Sequence edits to a minibinder against a Mycenaceae antifreeze protein

The target was an antifreeze protein from Mycenaceae, represented by this sequence: MALNLNYAANTYLAVTLPASSSYLQAPASLGLLHPGVAHVGQVGAMADVQLVSVPKDEWEVSEAKRAEILAAFKAVGRVDVQEPKQRAKRGGDEL

The starting design was a 64-residue minibinder: SINIKELSYEEQADAYINILHEAYGLSENQMADLDFQFNVFEQRGGDSPDELFEAIKRELKAAQ

The predicted pose of the binder on its target:
């Protein structure tokens, strides 16, 4: 099922869970690791990767707030901040 | 197996997405979601986009 992302309202974090993580059995619990964060769902076909959302206005409050949120999730896995993709690229991205 | 594996990761991912679009008639939302998946796969250390392509193809075929 395709994720329906709203980058105007949210920043997204992709959390890659190690094979030993208890969050693999209860990924919705990732939404409890920090106030305001919500669990969105599995990233496509990658069973070890879960997406969480952070309200844009909370993400943009300060560098300290961003670091606090990131630290909560880096404690449980690899975290990659998602950037909105620019579609004007050098190839046939305009499909 | 040959020429596609000599392309950059991004070029291979784009080729796979186009193959899936032609095979399954994907919407713009589905195409964007596949692009998102290939980006995340690369971020987490995936260097063989054909692995993700095969997994996605299995899911799309099962959904028919």
């Amino acid at each position: 099922m395709a994720l329906n992302l709203n980058y105007a309202a949210n920043t997204y974090l992709a959390v890659t869970l190690p094979a030993s993580s208890s969050y693999l059995q209860a990924p919705a619990s990732l939404g409890l690791l920090h106030p305001g964060v919500a669990h969105v769902g599995q990233v496509g076909a990658m069973a070890d990767v879960q997406l969480v959302s952070v309200p844009k206005d909370e993400w943009e409050v300060s560098e300290a707030k961003r670091a606090e949120i990131l630290a909560a999730f880096k404690a449980v896995g690899r975290v990659d901040v998602q950037e909105p993709k620019q579609r004007a690229k050098r190839g046939g991205d305009e499909l | 197996s040959i020429n596609i594996k000599e392309l950059s990761y991004e070029e291979q991912a784009d080729a796979y997405i186009n193959i899936l679009h032609e095979a399954y008639g994907l919407s713009e939302n589905q195409m964007a979601d596949l692009d998102f998946q290939f980006n995340v796969f690369e971020q987490r250390g995936g260097d063989s986009p054909d692995e993700l392509f095969e997994a996605i193809k299995r899911e799309l075929k099962a959904a028919q």

All structures were modeled rather than measured, so every effect on binding is a prediction.

The first variant, F36S+Q43S, was predicted to bind far worse than its parent (the best design so far, here the starting one). Both edits fell in binder helix 2. F36 had rested against target L5, V43, L51 and Q82, while Q43 had lain against target D80, hydrogen-bonded to Q82 and bonded through its backbone to R78. The variant could not be placed reliably on the target. Serine is probably too small to cover the largely hydrophobic patch or to reach Q82, although the two effects were not separated.

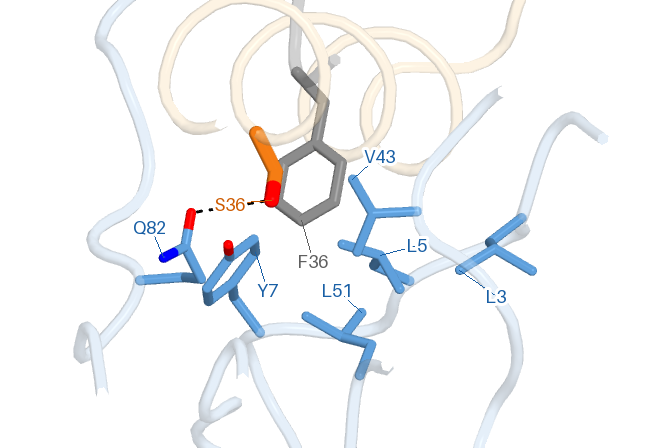
Binder edit F36S near target L5, V43, L51 and Q82, with the old side chain in gray, the new one in orange and target residues in blue. Here and below, any dashes link polar atoms that lie close in one sampled model; some don't hold up in repeat predictions, and the text doesn't count them.

What M31K+R44Y did, in the model, was sharply reduce binding. In helix 2, M31 had made no consistent contact, whereas R44 had lain over target T16 and M46 and formed a salt bridge with D48. No dependable binding arrangement emerged. Tyrosine cannot supply that positive charge, which is a plausible cause, but M31K may also have contributed.

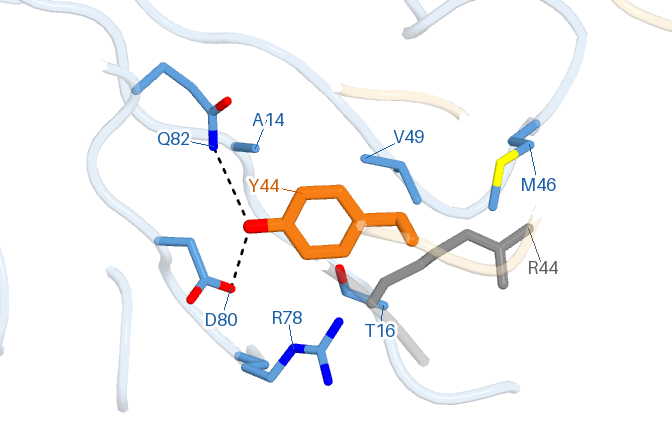
Binder edit R44Y near target T16, M46, V49 and D80.

According to the prediction, I56L made the binder worse at holding the target. I56, in helix 3, had only grazed target A45, and leucine made no lasting contact, although binder V40 gained one with target V49. These small changes did not readily explain the decline. The differently branched side chain may have altered how helix 3 sat against the rest of the binder.

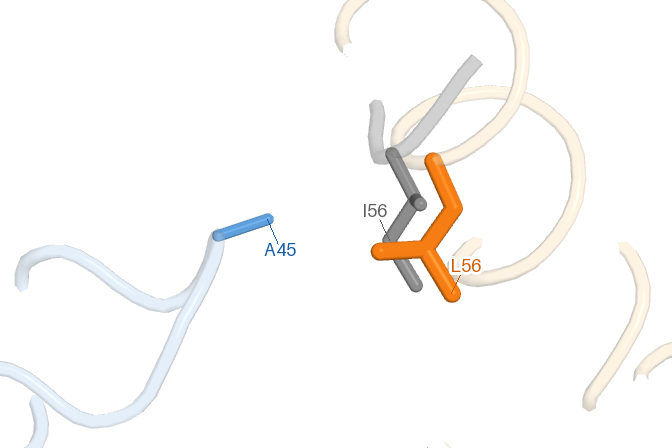
Binder edit I56L near target A45.

With E28K+E59D, predicted target engagement improved relative to the parent. Position 28, in helix 2, had no regular target contact before or after its charge reversal. In helix 3, E59 had rested on target A45, and the shorter aspartate only brushed it. No new interaction accounted for the gain, and neither edit could be credited alone. Both were carried forward in the new parent.

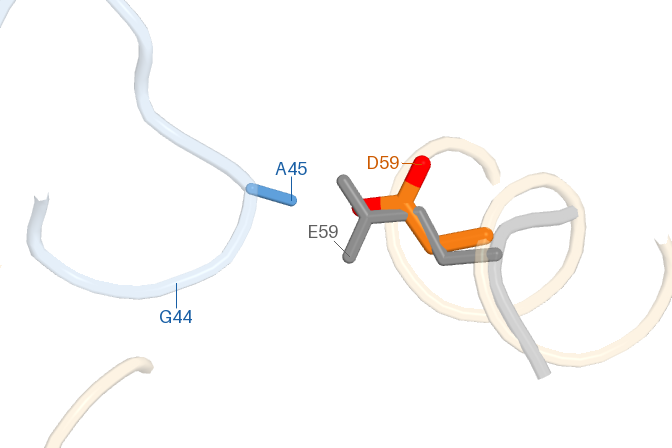
Binder edit E59D near target G44 and A45.

The predicted affinity of V40S+L52I showed a steep decline from the parent. V40, in helix 2, had sat against target V43 and M46, and L52, in helix 3, had also touched M46. The modeled complex became uncertain. Serine would put a hydroxyl against a nonpolar surface, and isoleucine branches closer to the backbone than leucine, so either could have disturbed the packing around M46.

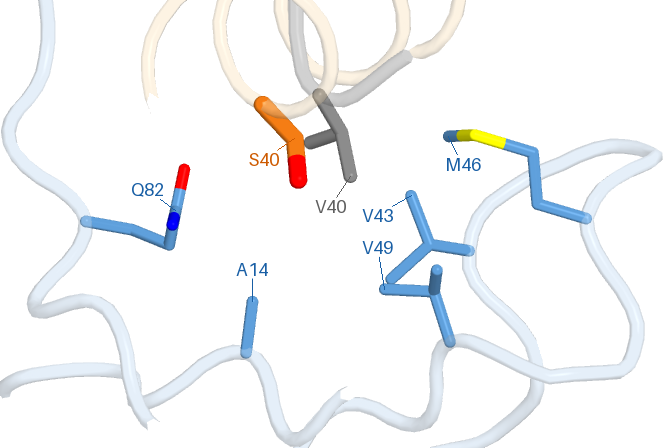
Binder edit V40S near target A14, V43, M46 and V49.

For D35I+Q43I, the computed call was much weaker binding. D35, in helix 2, had no persistent target contact in the parent, while Q43 engaged target R78, D80 and Q82. The variant found no well-defined position on the target. Isoleucine, like the earlier serine, lacks the amide that bonded to Q82, but this edit too was confounded by a second one.

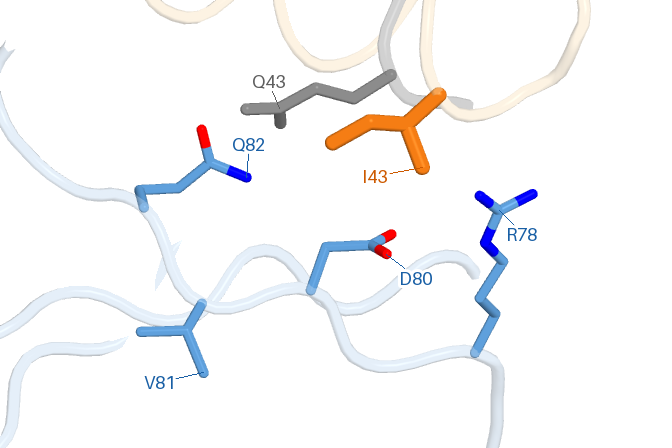
Binder edit Q43I near target R78, D80, V81 and Q82.

The modeled effect of E10Q+L52S was to weaken binding greatly. E10, in helix 1, had been in marginal contact with target R90, and L52 had covered part of target M46. The variant's placement was unreliable. Losing a hydrophobic partner for M46 seemed the likelier cause, although neutralizing a glutamate near an arginine could also have mattered.

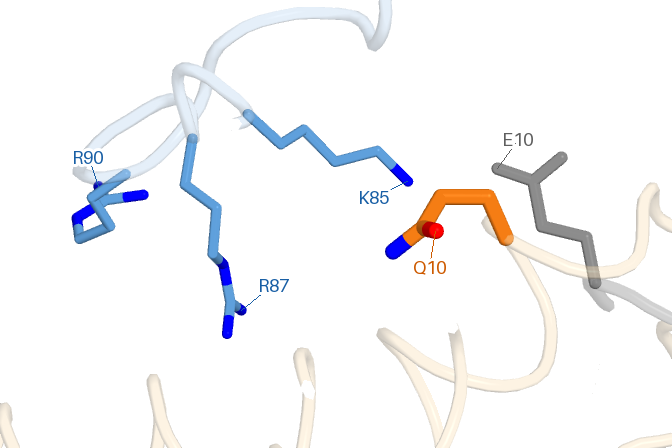
Binder edit E10Q near target K85, R87 and R90.

The prediction for E10D+Q37H was a binder far less able to hold the target. The first edit shortened the acid near target R90. The second replaced a helix 2 glutamine that had lain against target G44 and hydrogen-bonded to the backbone of A45. No credible complex was obtained. A rigid histidine ring may be unable to reach that backbone as glutamine does, but its effect was not isolated.

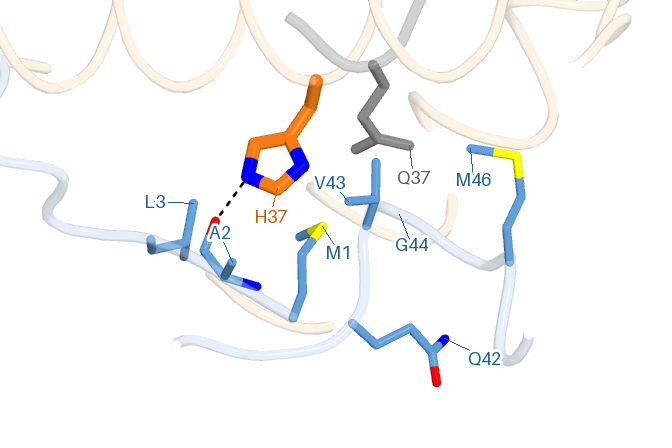
Binder edit Q37H near target V43, G44 and M46.

D33M left computed target engagement greatly reduced. D33, in helix 2, had touched target A2 and hydrogen-bonded to the backbone of L3. Methionine instead lay against L3 and L51, and the binder shifted. Binder N29 gained contact with target L3, and F36 with Y7 and Y12, but F36 and V40 lost target V43, and F41 lost M46. The aspartate's hydrogen bond probably helped hold helix 2 in register, and the new packing did not compensate for its loss.

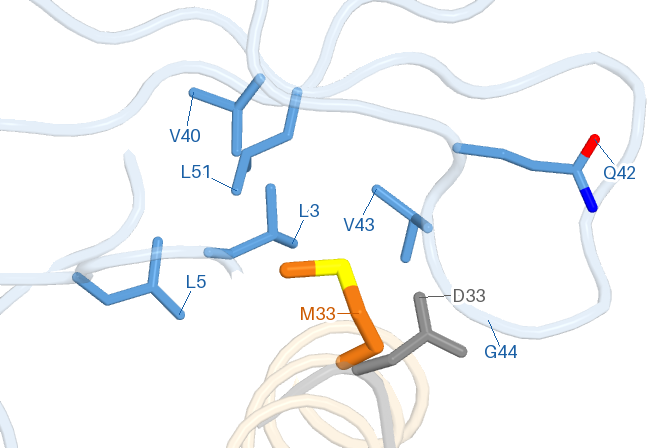
Binder edit D33M near target L3, L5, V43 and L51, with the old binder laid onto the new pose.

For R44W, expected affinity fell far below that of the parent. R44 had stretched across target T16, M46 and V49 and paired with D48, and with tryptophan the binding arrangement could not be resolved. This single edit showed that an aromatic replacement at 44 was sufficient for a large predicted loss. Both the missing charge and the bulk of the ring could be responsible.

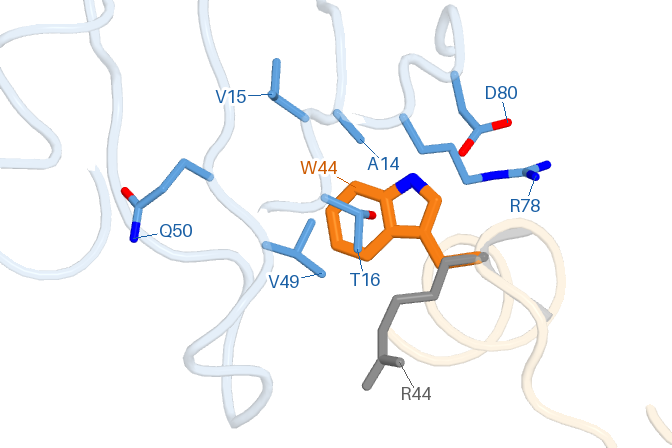
Binder edit R44W near target A14, T16, V49 and D80, with the variant laid onto the parent's pose.

The call on K61R was essentially no difference in predicted binding. Neither residue at this helix 3 position made sustained contact with the target, and the charge was conserved, which probably explains the tolerance. The edit was not kept.

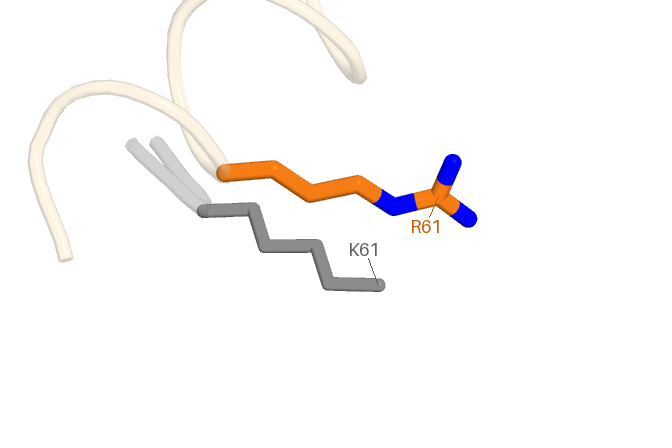
Binder edit K61R, with no target residue close enough to be drawn.

What I56N did was cut modeled binding severely. Asparagine skimmed target A45 much as isoleucine had, while binder F36 gained contact with target L3 and Q37 with V43. The contacts therefore did not explain the loss. Together with I56L, the result suggested that isoleucine's shape and nonpolar character support the binder's own helix packing.

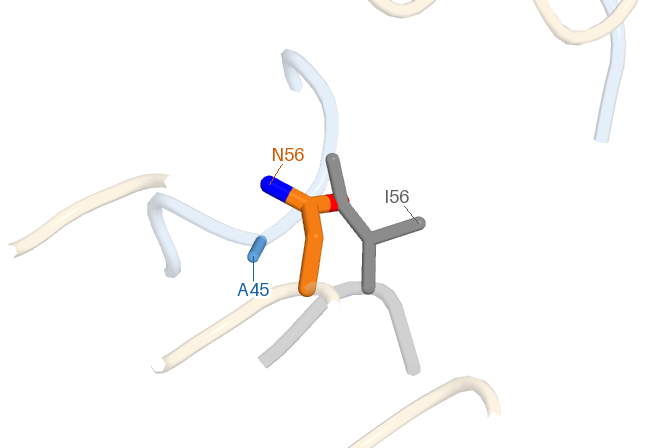
Binder edit I56N near target A45.

According to the model, I2L+N29K made the binder better at holding the target. Position 2, in a loop at the binder's N terminus, had no consistent target contact with either residue. N29, in helix 2, had also lacked one, but K29 hydrogen-bonded to target N4 and to the backbone of L3. The longer reach of lysine was a plausible source of the gain, although it was not tested without I2L. This variant became the parent.

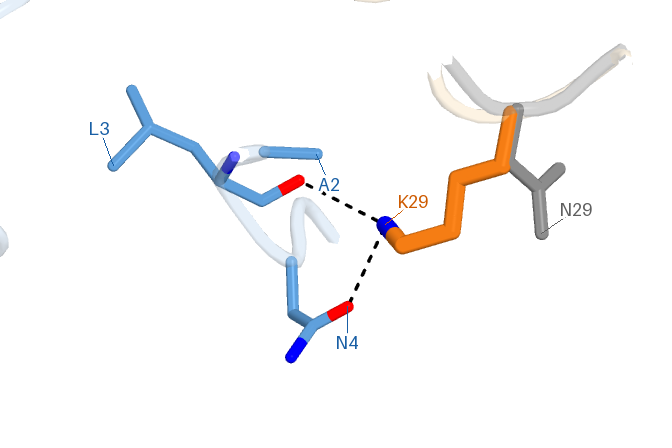
Binder edit N29K near target A2, L3 and N4.

Predicted engagement with D14E+Q37Y was much poorer than with the parent. D14, in helix 1, had formed a salt bridge with target R87, and Q37 had contacted target G44 and M46 while bonding to the A45 backbone. The binder could no longer be positioned with any certainty. Glutamate preserved the charge, so suspicion fell on tyrosine, which like histidine put a ring against a closely approached loop. A contribution from D14E could not be excluded.

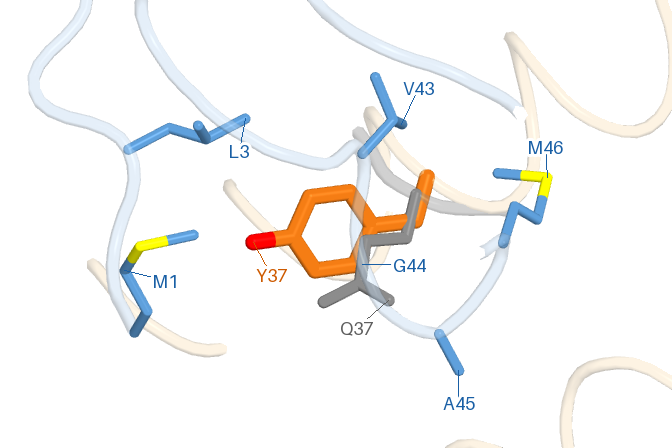
Binder edit Q37Y near target V43, G44, A45 and M46.

Q43Y produced a large drop in computed affinity. Tyrosine kept the backbone hydrogen bond to target R78 and the contact with D80, but the hydrogen bond to Q82 disappeared, and binder R44 lost contact with target T16. Covering D80 was apparently insufficient without a polar group placed to meet Q82.

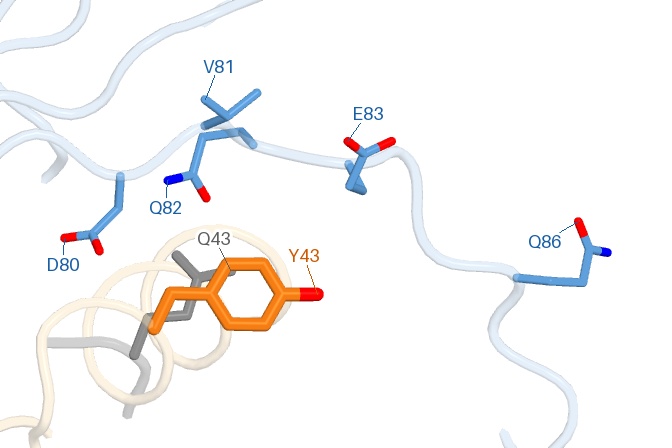
Binder edit Q43Y near target D80, V81 and Q82.

For Q43I on its own, the prediction was far worse binding. Isoleucine likewise retained the interactions with target R78 and D80 and lost the bond to Q82. Binder R44 gained a backbone hydrogen bond to R78 but left T16, and binder V40 left target A14. Small, aromatic and branched replacements had now all accompanied large predicted losses, consistent with a specific role for the glutamine amide.

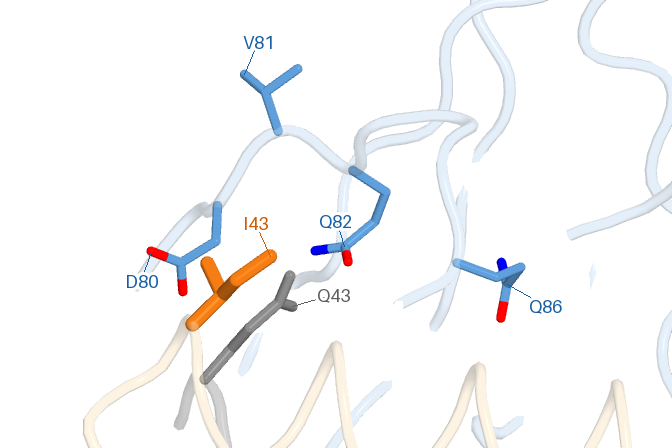
Binder edit Q43I near target D80, V81 and Q82.

The effect of R44K was to boost predicted binding. In this parent, R44 touched target T16 and formed the salt bridge with D48. Lysine kept both and also lay against M46 and V49, which arginine had reached in some earlier models. Unlike the aromatic replacements, it preserved a positive charge on a flexible chain, and its smaller tip may have eased the fit. R44K was carried forward in the new parent.

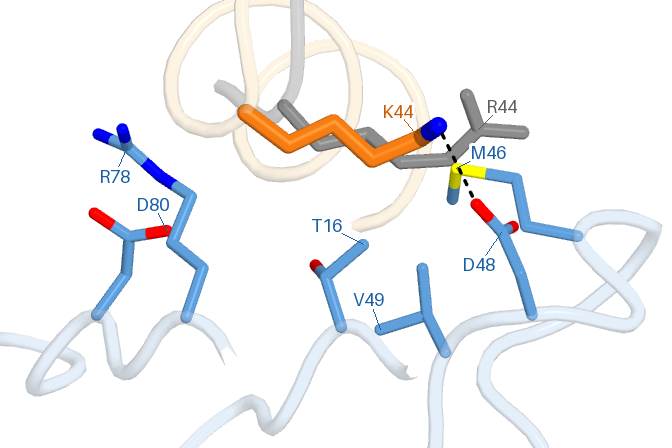
Binder edit R44K near target T16, M46, D48 and V49.

According to the prediction, L52G+D59F made the binder much worse at holding the target. Glycine gave up the contact of L52 with target M46, and F59 reached target M1, whereas D59 had grazed G44 and A45. Binder Q37 lost both M46 and its bond to the A45 backbone, and K44 lost target T16. Glycine may have loosened helix 3, or the added ring may have pushed against the interface; the variant did not distinguish these explanations.

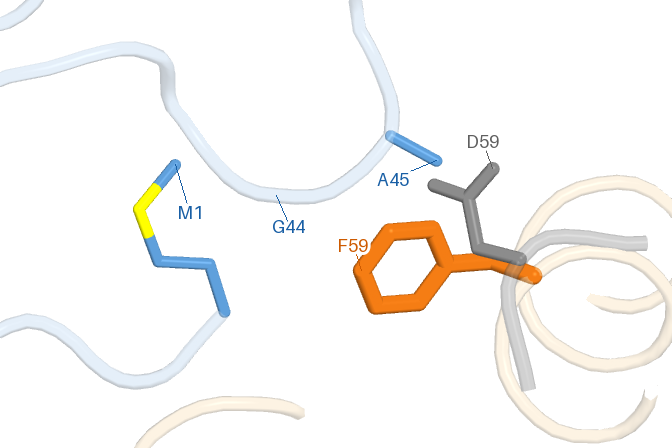
Binder edit D59F near target M1, G44 and A45.

The best design overall therefore carried I2L+E28K+N29K+R44K+E59D. It was predicted to bind far better than the starting design, with a confidently modeled interface, and its sequence was: SLNIKELSYEEQADAYINILHEAYGLSKKQMADLDFQFNVFEQKGGDSPDELFEAIKRDLKAAQ

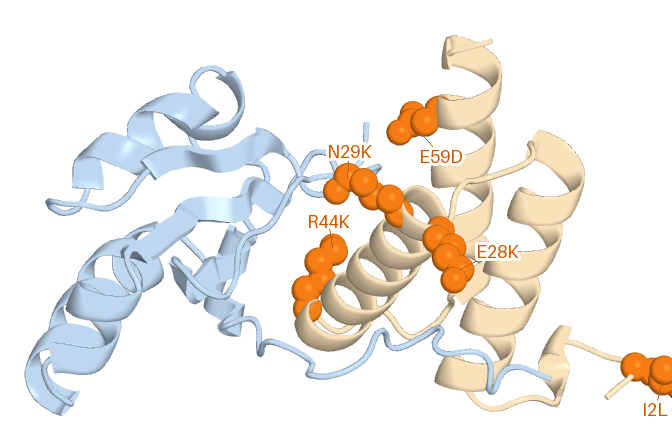
The whole final complex, with the target in pale blue, the binder in pale orange and the side chains that differ from the start as orange spheres.

For this target, the predictions favored an interface carried by binder helix 2, with a hydrophobic center. F36 covered target L5, V43 and L51, V40 met A14, V43 and M46, and F41 and the helix 3 residue L52 also enclosed M46. Around that center, they favored polar side chains of suitable reach: aspartate at 33 for the target L3 backbone, glutamine at 37 for the A45 backbone, glutamine at 43 for Q82, and lysine at 44 for D48. Lysine at 29 added a bond to the L3 backbone. Binder D14 and D35 paired with target R90 in the final model, although their partners varied between models.

The predictions most clearly disfavored methionine at 33, tyrosine or isoleucine at 43, tryptophan at 44, and leucine or asparagine in place of I56, despite its minimal target contact. Paired edits also argued, less directly, against rings at 37 and against small or polar residues at 36, 40 and 52. Overall, the models favored keeping the hydrophobic center intact and not trading the surrounding hydrogen bonds or the D48 salt bridge for added nonpolar bulk.